Researcher: The target is a gamma-glutamylcyclotransferase family protein from Chlorobiales, possibly a single domain of it.

Target sequence: MMEKKSHLVFVYGTLMHGYHNHVLLEDAVFLGEAETVEKYRLTYTFFPMLTEPPEVHVKGELYQVDDEALANLDILEDIPHLYQRKKIPIQINQEKHLAWVYVYTTGEGLYEIPTGNYRDVRPRNFS

Starting binder, a 63-residue minibinder: SKKAKKIRYILYMKELKKKMIEAIKLLKESGDFDPEKFEINPKDPEDIAKAYKELAKLAEEKQ

In silico complex, binder last:
Amino acid sequence: MMEKKSHLVFVYGTLMHGYHNHVLLEDAVFLGEAETVEKYRLTYTFFPMLTEPPEVHVKGELYQVDDEALANLDILEDIPHLYQRKKIPIQINQEKHLAWVYVYTTGEGLYEIPTGNYRDVRPRNFS
Amino acid sequence: SKKAKKIRYILYMKELKKKMIEAIKLLKESGDFDPEKFEINPKDPEDIAKAYKELAKLAEEKQ
Repeated sequence: MMEKKSHLVFVYGTLMHGYHNHVLLEDAVFLGEAETVEKYRLTYTFFPMLTEPPEVHVKGELYQVDDEALANLDILEDIPHLYQRKKIPIQINQEKHLAWVYVYTTGEGLYEIPTGNYRDVRPRNFS
Repeated sequence: SKKAKKIRYILYMKELKKKMIEAIKLLKESGDFDPEKFEINPKDPEDIAKAYKELAKLAEEKQ
């Protein structure tokens, strides 16, 4: 009898393919590149922060994870102190899915990401 | 073990993020924070750790 529970999680920052925290999703099922149906504010200083008010559709990746992976993500995001998890509509190829998204609750980053896509943040600029 | 390594990584990265946020807050309050001075590749955990260490040093000097 299978008792495994699965969850949909949308990630938009350091958990995406090619970023350092992606190891937490190495066993997850990648469902595709995706974006938020509604608009949010996306900012960063050293990592991205999804907040209010609505400004851009946020680009990211949708995953199916088990309970263990979800618990590890919650630890990484220091729930509920740094981030909160909310279920919001996420779109892949015009299909909508309710997915968990980590929303930053205690402020915002210094810089806007006007494209809504954290991959557009340059890896290195110099002082 | 692989599982133990992953748990240590998660806890390390969580604490690193929290300390970075607090250091930035302290430096902004003192007017000393300039994010353009930090060379960061968000795909390189070594760069992130270096940025944290430098921020923590600067914040300690202001306290």

What is the site like?

Modeller: The binder's first helix runs past target L24, I75 and L76, then acidic E77 and D78, toward aromatic F46 and F47. A binder loop leading into the second helix lies near target H20 and the target's tail, around R124. All structures and outcomes here are computed, with no lab measurement behind them.

Researcher: The first design changes the binder with M20→I, N41→R and A59→L. M20 rests on target F46, N41 on target P123, and A59 has no lasting contact. What happens?

Modeller: The combination is predicted to be neutral, so the starting binder remains the incumbent, our best so far. I20 keeps target F46, R41 only grazes P123, and L59 finds no partner.

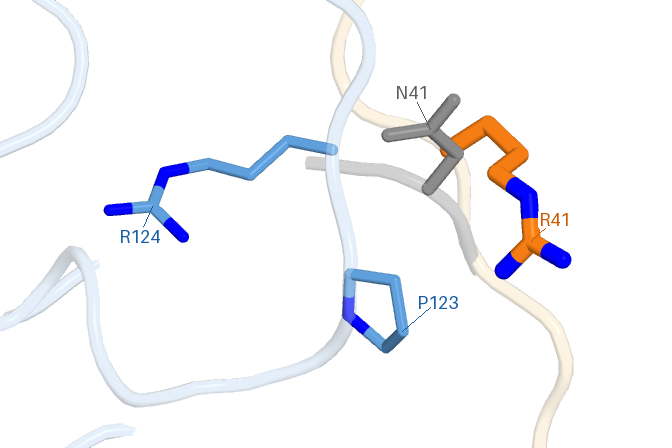
N41→R near target P123 and R124, with the old side chain gray, the new one orange and target residues blue. Throughout, dashed lines are the polar contacts of just the one model drawn; some don't hold up in repeat predictions, and the text doesn't count them.

Researcher: What about L11→I, K17→R and I48→M? K17 lies against target F47 and forms a salt bridge with E77, while L11 and I48 just brush target I75 and H20.

Modeller: It ranks about level and is not kept. R17 preserves lysine's contacts, as another long, positive side chain might. M48 reaches target F46, and I11 makes no stable contact.

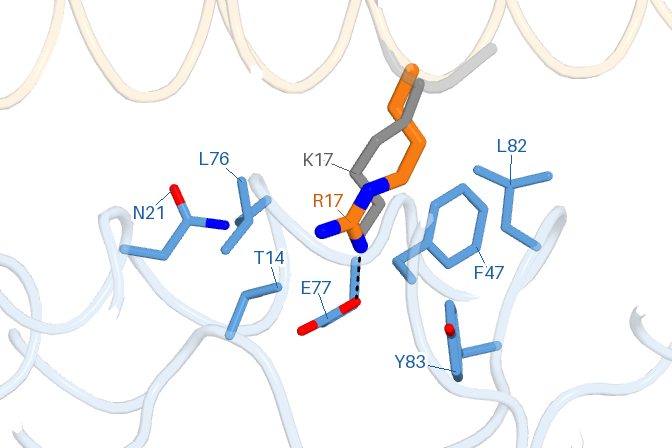
K17→R with target F47, E77 and neighbouring residues.

Researcher: Next come M20→L, at the contact with target F46, and K37→I, at a loop position with no regular partner.

Modeller: Again the prediction is neutral, and the incumbent stays. L20 still meets target F46, so one hydrophobic side chain seems to stand in for another. I37 remains unengaged.

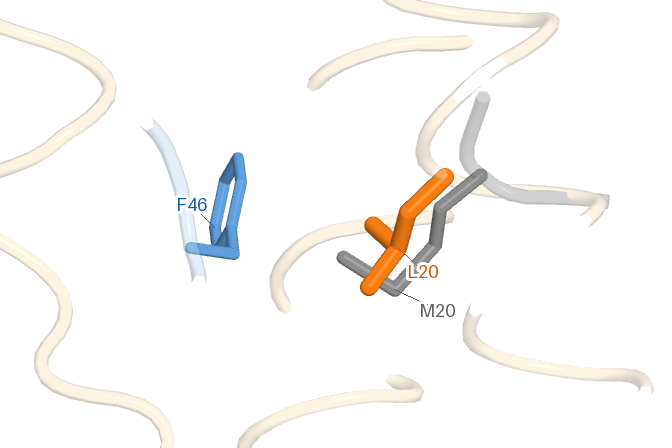
M20→L beside target F46.

Researcher: And I10→M with I40→D? I10 nestles among target L24, N72, I75 and L76, and I40 leans on target F46.

Modeller: That ranks worse and is dropped. The binder's placement is too uncertain to read contacts. Methionine may fit the hydrophobic patch poorly, or aspartate's charge may be unwelcome beside an aromatic ring; the two cannot be separated.

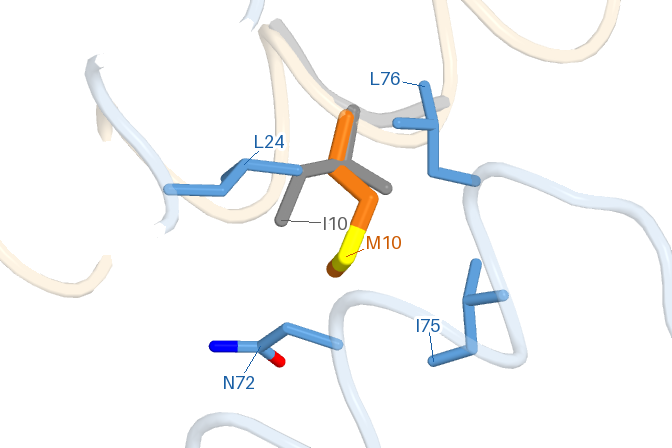
I10→M among target L24, N72, I75 and L76.

Researcher: How do K43→N and D44→S fare? K43 touches target Y19 and sits near the like charge of target R119. D44 has no consistent contact.

Modeller: They are predicted to be beneficial, and both enter the incumbent. N43 and S44 merely skim target H20, so relief of charge repulsion is a likelier explanation than new packing, though neither change is isolated.

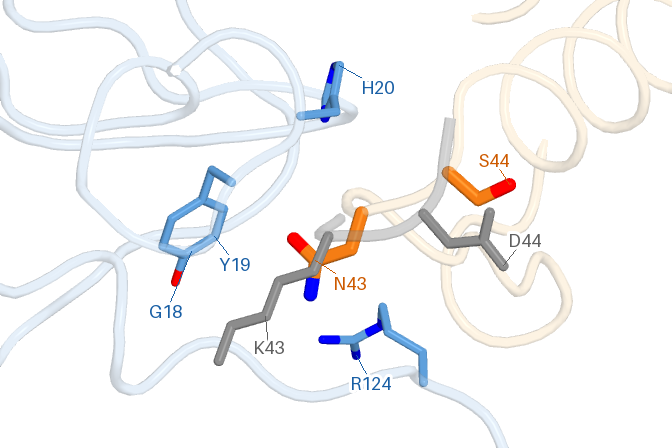
K43→N and D44→S near target G18, Y19, H20 and R124.

Researcher: Take Y9→H with I10→Q. Y9 hydrogen-bonds to target N21 and the H20 backbone and lies on L24, while I10 fills the neighbouring hydrophobic patch.

Modeller: This design ranks far worse and is discarded, with no reliable binding arrangement predicted. Making both residues more polar probably weakens the helix's hold around target L24.

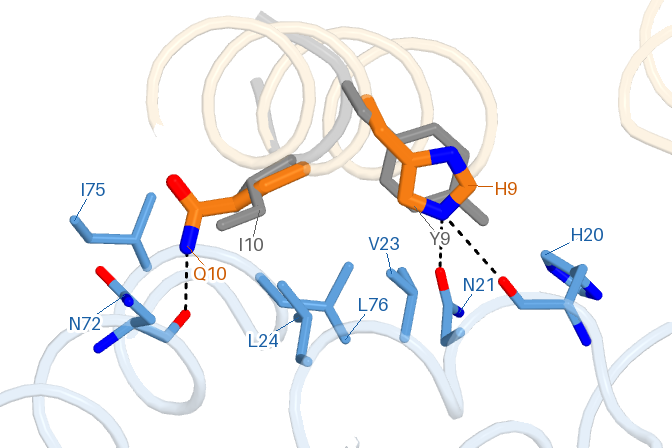
Y9→H and I10→Q facing target H20, N21, L24, I75 and L76.

Researcher: What does K17→R do alone, where lysine meets target F47 and E77?

Modeller: The ranking hardly moves, so lysine stays. Arginine retains both partners and adds target L82, which binder K18 gives up. Either positive side chain appears adequate.

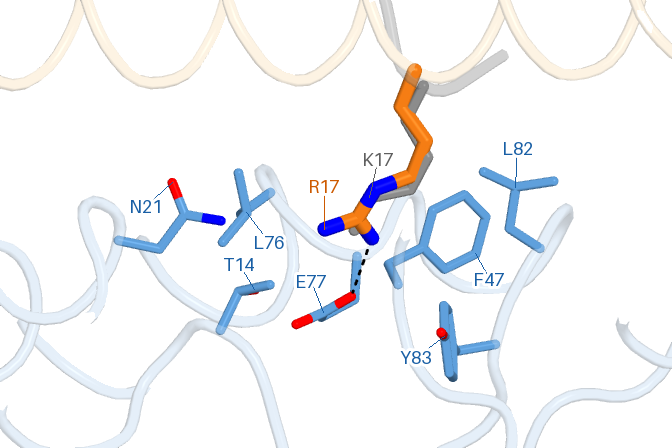
K17→R near target F47, E77 and L82.

Researcher: Now K14→R and N43→Q. K14 lies along target I75 and D78, and N43 only brushes target H20.

Modeller: The pair ranks better and is carried forward. R14 adds a salt bridge with target D78. Q43 contacts target Y19 and P123 and hydrogen-bonds to Y118 and, through a backbone interaction, H20. Longer reach could help at either position.

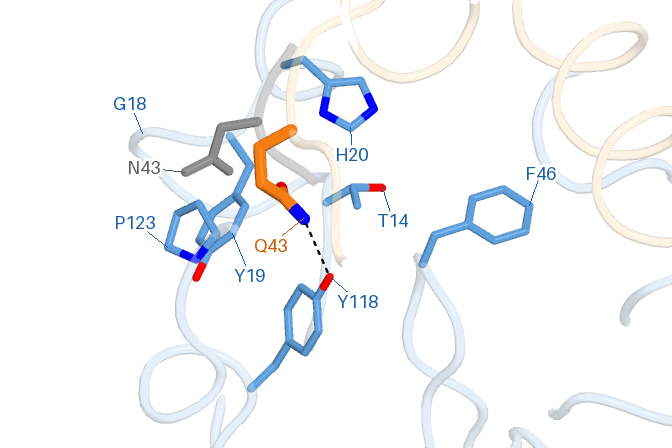
N43→Q with target Y19, H20, Y118 and P123.

Researcher: Suppose we make K18→R, E39→N and Q43→N. K18 pairs with target D78. E39 now hydrogen-bonds to target Y44 and Y111 and forms a salt bridge with R124, while Q43 has the contacts you just described.

Modeller: The set is predicted to be deleterious and is left behind. R18 keeps target D78, but R14 loses its bridge there. N39 trades its network for contact with target N125, and N43 bonds to the G18 and H20 backbone but loses Y118 and P123. The shorter loop side chains may be responsible.

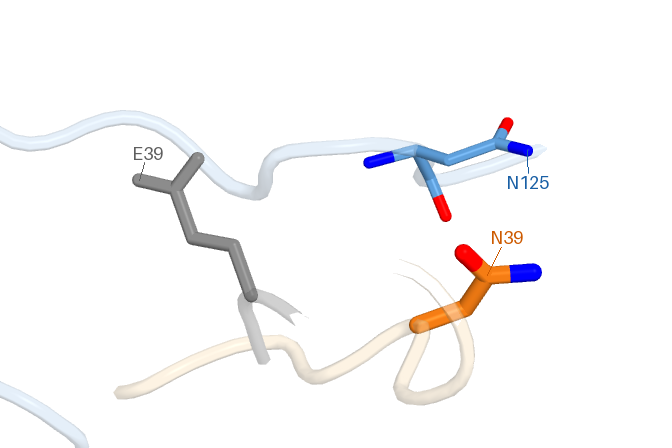
E39→N near target N125, with the old binder laid onto the new pose.

Researcher: What of P35→K and N41→R? P35 sits against target Y111. N41 now touches target Y44 and V121, hydrogen-bonds to Y118 and pairs backbones with R124.

Modeller: They rank worse, so neither is retained. K35 bonds to the target L110 backbone, while R41 rests on R122 and P123 without asparagine's hydrogen bonds. Losing those bonds, or proline's rigidity, may unsettle the loop.

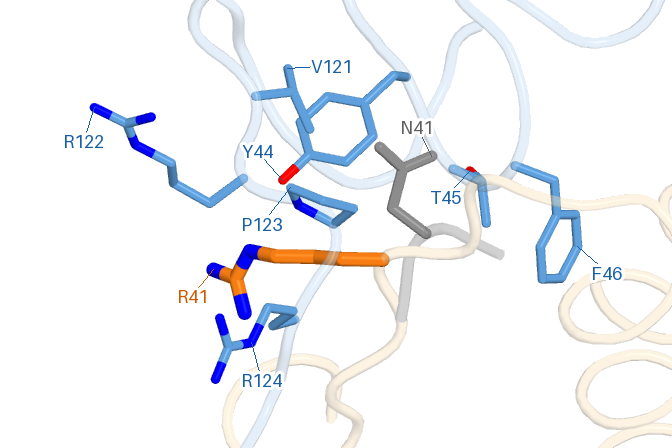
N41→R beside target Y44 and V121 through R124.

Researcher: Consider E39→N, I40→Y and N41→R together. E39 engages target Y44, Y111 and R124; I40 touches F126; and N41 bonds to Y118 and R124.

Modeller: This ranks better, and all three join the incumbent. Y40 spreads across target F46, R122, R124 and F126, hydrogen-bonding to R124. R41 pairs backbones with target R122 and R124 and contacts Y19 and Y118, while N39 keeps Y111. N39 and R41 each appeared in designs that ranked worse, so tyrosine's broad ring may organize a loop that suits them, although it is not changed alone.

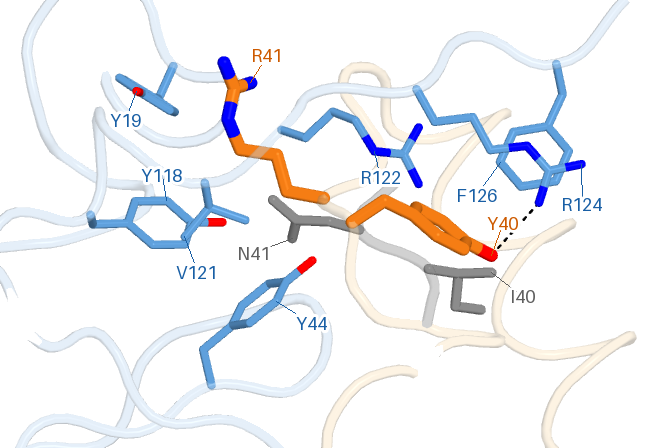
I40→Y and N41→R among target Y19, Y44, Y118, R122, R124 and F126.

Researcher: And M20→I by itself? Methionine currently meets target F46 and F47.

Modeller: The change is predicted to be beneficial and is kept. Isoleucine touches the same rings, so contacts offer little explanation. Its stiffer shape may suit this version of the interface, since the same change was part of a neutral design earlier.

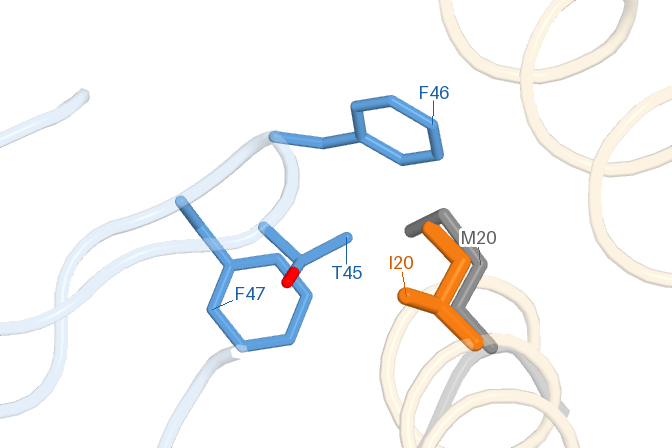
M20→I next to target T45, F46 and F47.

Researcher: How about Y9→H with Y40→M? Y9 holds target H20, N21 and L24, and Y40 holds F46, R124 and F126.

Modeller: It ranks far worse and is rejected. H9 retains the hydrogen bonds but loses target L24, and M40 only skims Y44, F46 and R124. Both tyrosines plausibly supply important packing, but their shares are unknown.

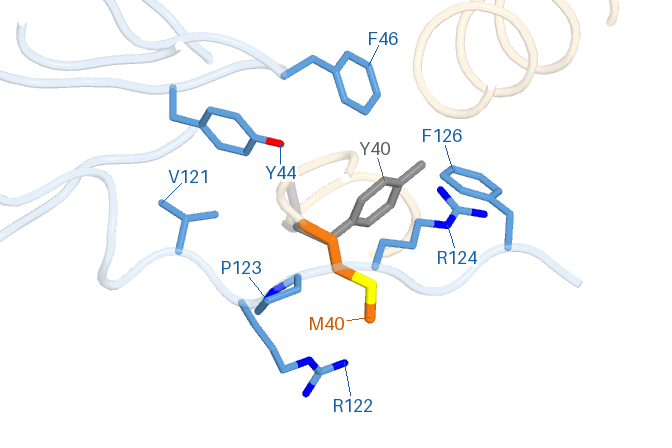
Y40→M near target Y44, F46, R124 and F126.

Researcher: Then there are I10→V, F33→A and P35→F. I10 occupies the patch around target L24, F33 rests on target L110, and P35 grazes Y111.

Modeller: The prediction is deleterious, leaving the incumbent in place. V10 loses target N72 and A33 loses L110. F35 picks up target L110 and Y111, apparently without making up for the smaller side chains.

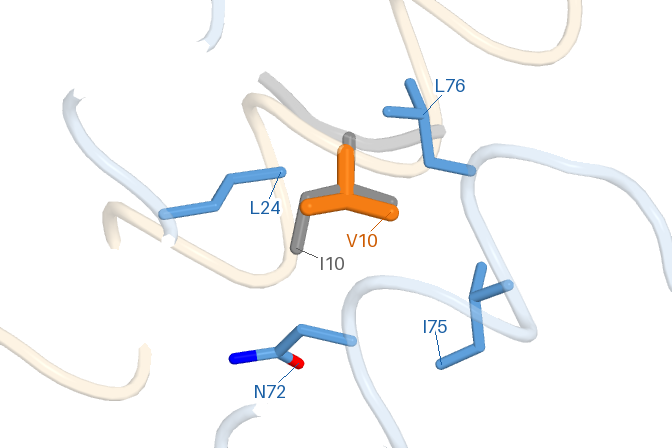
I10→V against target L24, N72, I75 and L76.

Researcher: What follows from P42→L, where proline sits on target F46?

Modeller: It ranks worse, so proline stays. Leucine adds target R124 and F126, but binder Y40 loses F126, Q43 loses its bond to N125, and P45 leaves H20. Proline may hold the loop in a shape that serves its neighbours.

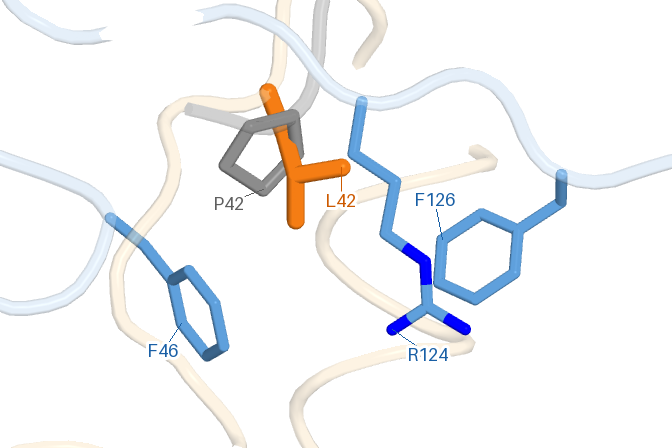
P42→L with target F46, R124 and F126.

Researcher: Try I20→M, K25→E and Y40→H. I20 contacts target F46 and F47, K25 brushes T106, and Y40 spans F46, R124 and F126.

Modeller: This one ranks far worse and is set aside. M20 keeps only target F46, and E25 has no stable partner. H40 shifts toward target Y44, T45 and Y111, abandoning R124 and F126. Losing that grip on the tail probably hurts, as may undoing the beneficial isoleucine.

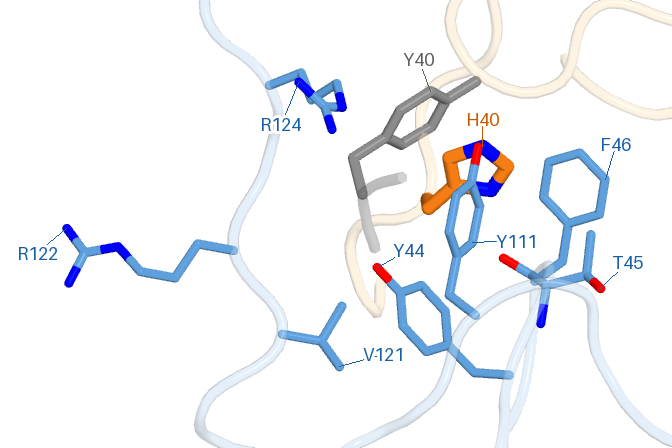
Y40→H among target Y44, T45, F46, Y111 and R124.

Researcher: And K2→I with K18→R? The lysines form salt bridges with target E26 and D78, respectively.

Modeller: The result is predicted to be neutral, and the lysines stay. R18 keeps the bridge to target D78. I2 loses E26, which suggests that outlying bridge is dispensable, perhaps because binder K6 also pairs with E26.

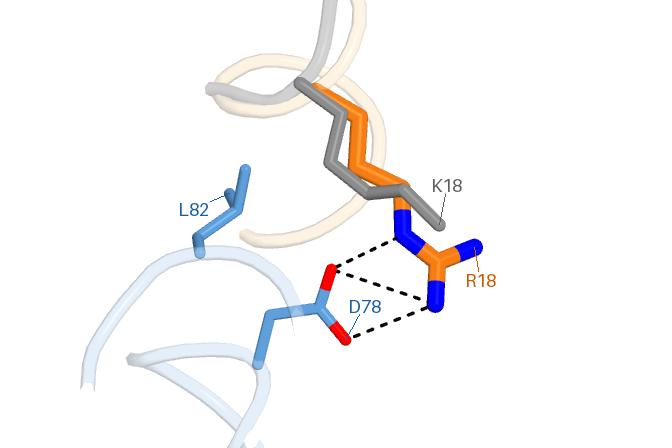
K18→R beside target D78 and L82.

Researcher: Which design is best overall?

Modeller: The incumbent carrying K14→R, M20→I, E39→N, I40→Y, N41→R, K43→Q and D44→S. It ranks far better than the start, with a confidently predicted interface.

Final sequence: SKKAKKIRYILYMRELKKKIIEAIKLLKESGDFDPEKFNYRPQSPEDIAKAYKELAKLAEEKQ

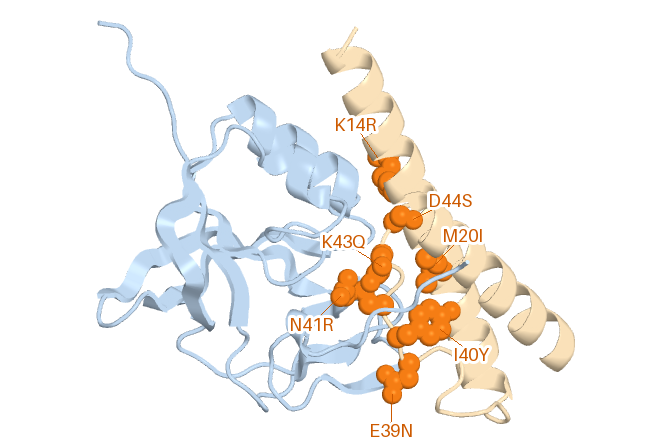
The final complex, with the target pale blue, the binder pale orange and side chains that differ from the start as orange spheres.

Researcher: So what does this target want from a binder?

Modeller: Along the first helix, the predictions favor Y9 and I10 against the patch around target L24, and I20 and I21 at the aromatic surface of target F46 and F47. Between them, they favor positive side chains at binder positions 14, 17 and 18, facing target E77 and D78. Lysine and arginine look interchangeable at 17 and probably at 18.

In the loop, they favor N39, Y40 and R41 as a unit, combining broad aromatic packing with backbone hydrogen bonds to the target's tail. Proline suits position 42, and an uncharged glutamine suits 43.

They argue against replacing P42 with leucine and, less directly because the changes came in groups, against a positive charge near target R119, smaller or polar replacements for I10, and giving up either Y9 or Y40. Extra contacts at one position can come at its neighbours' expense, so the loop is best judged as a whole.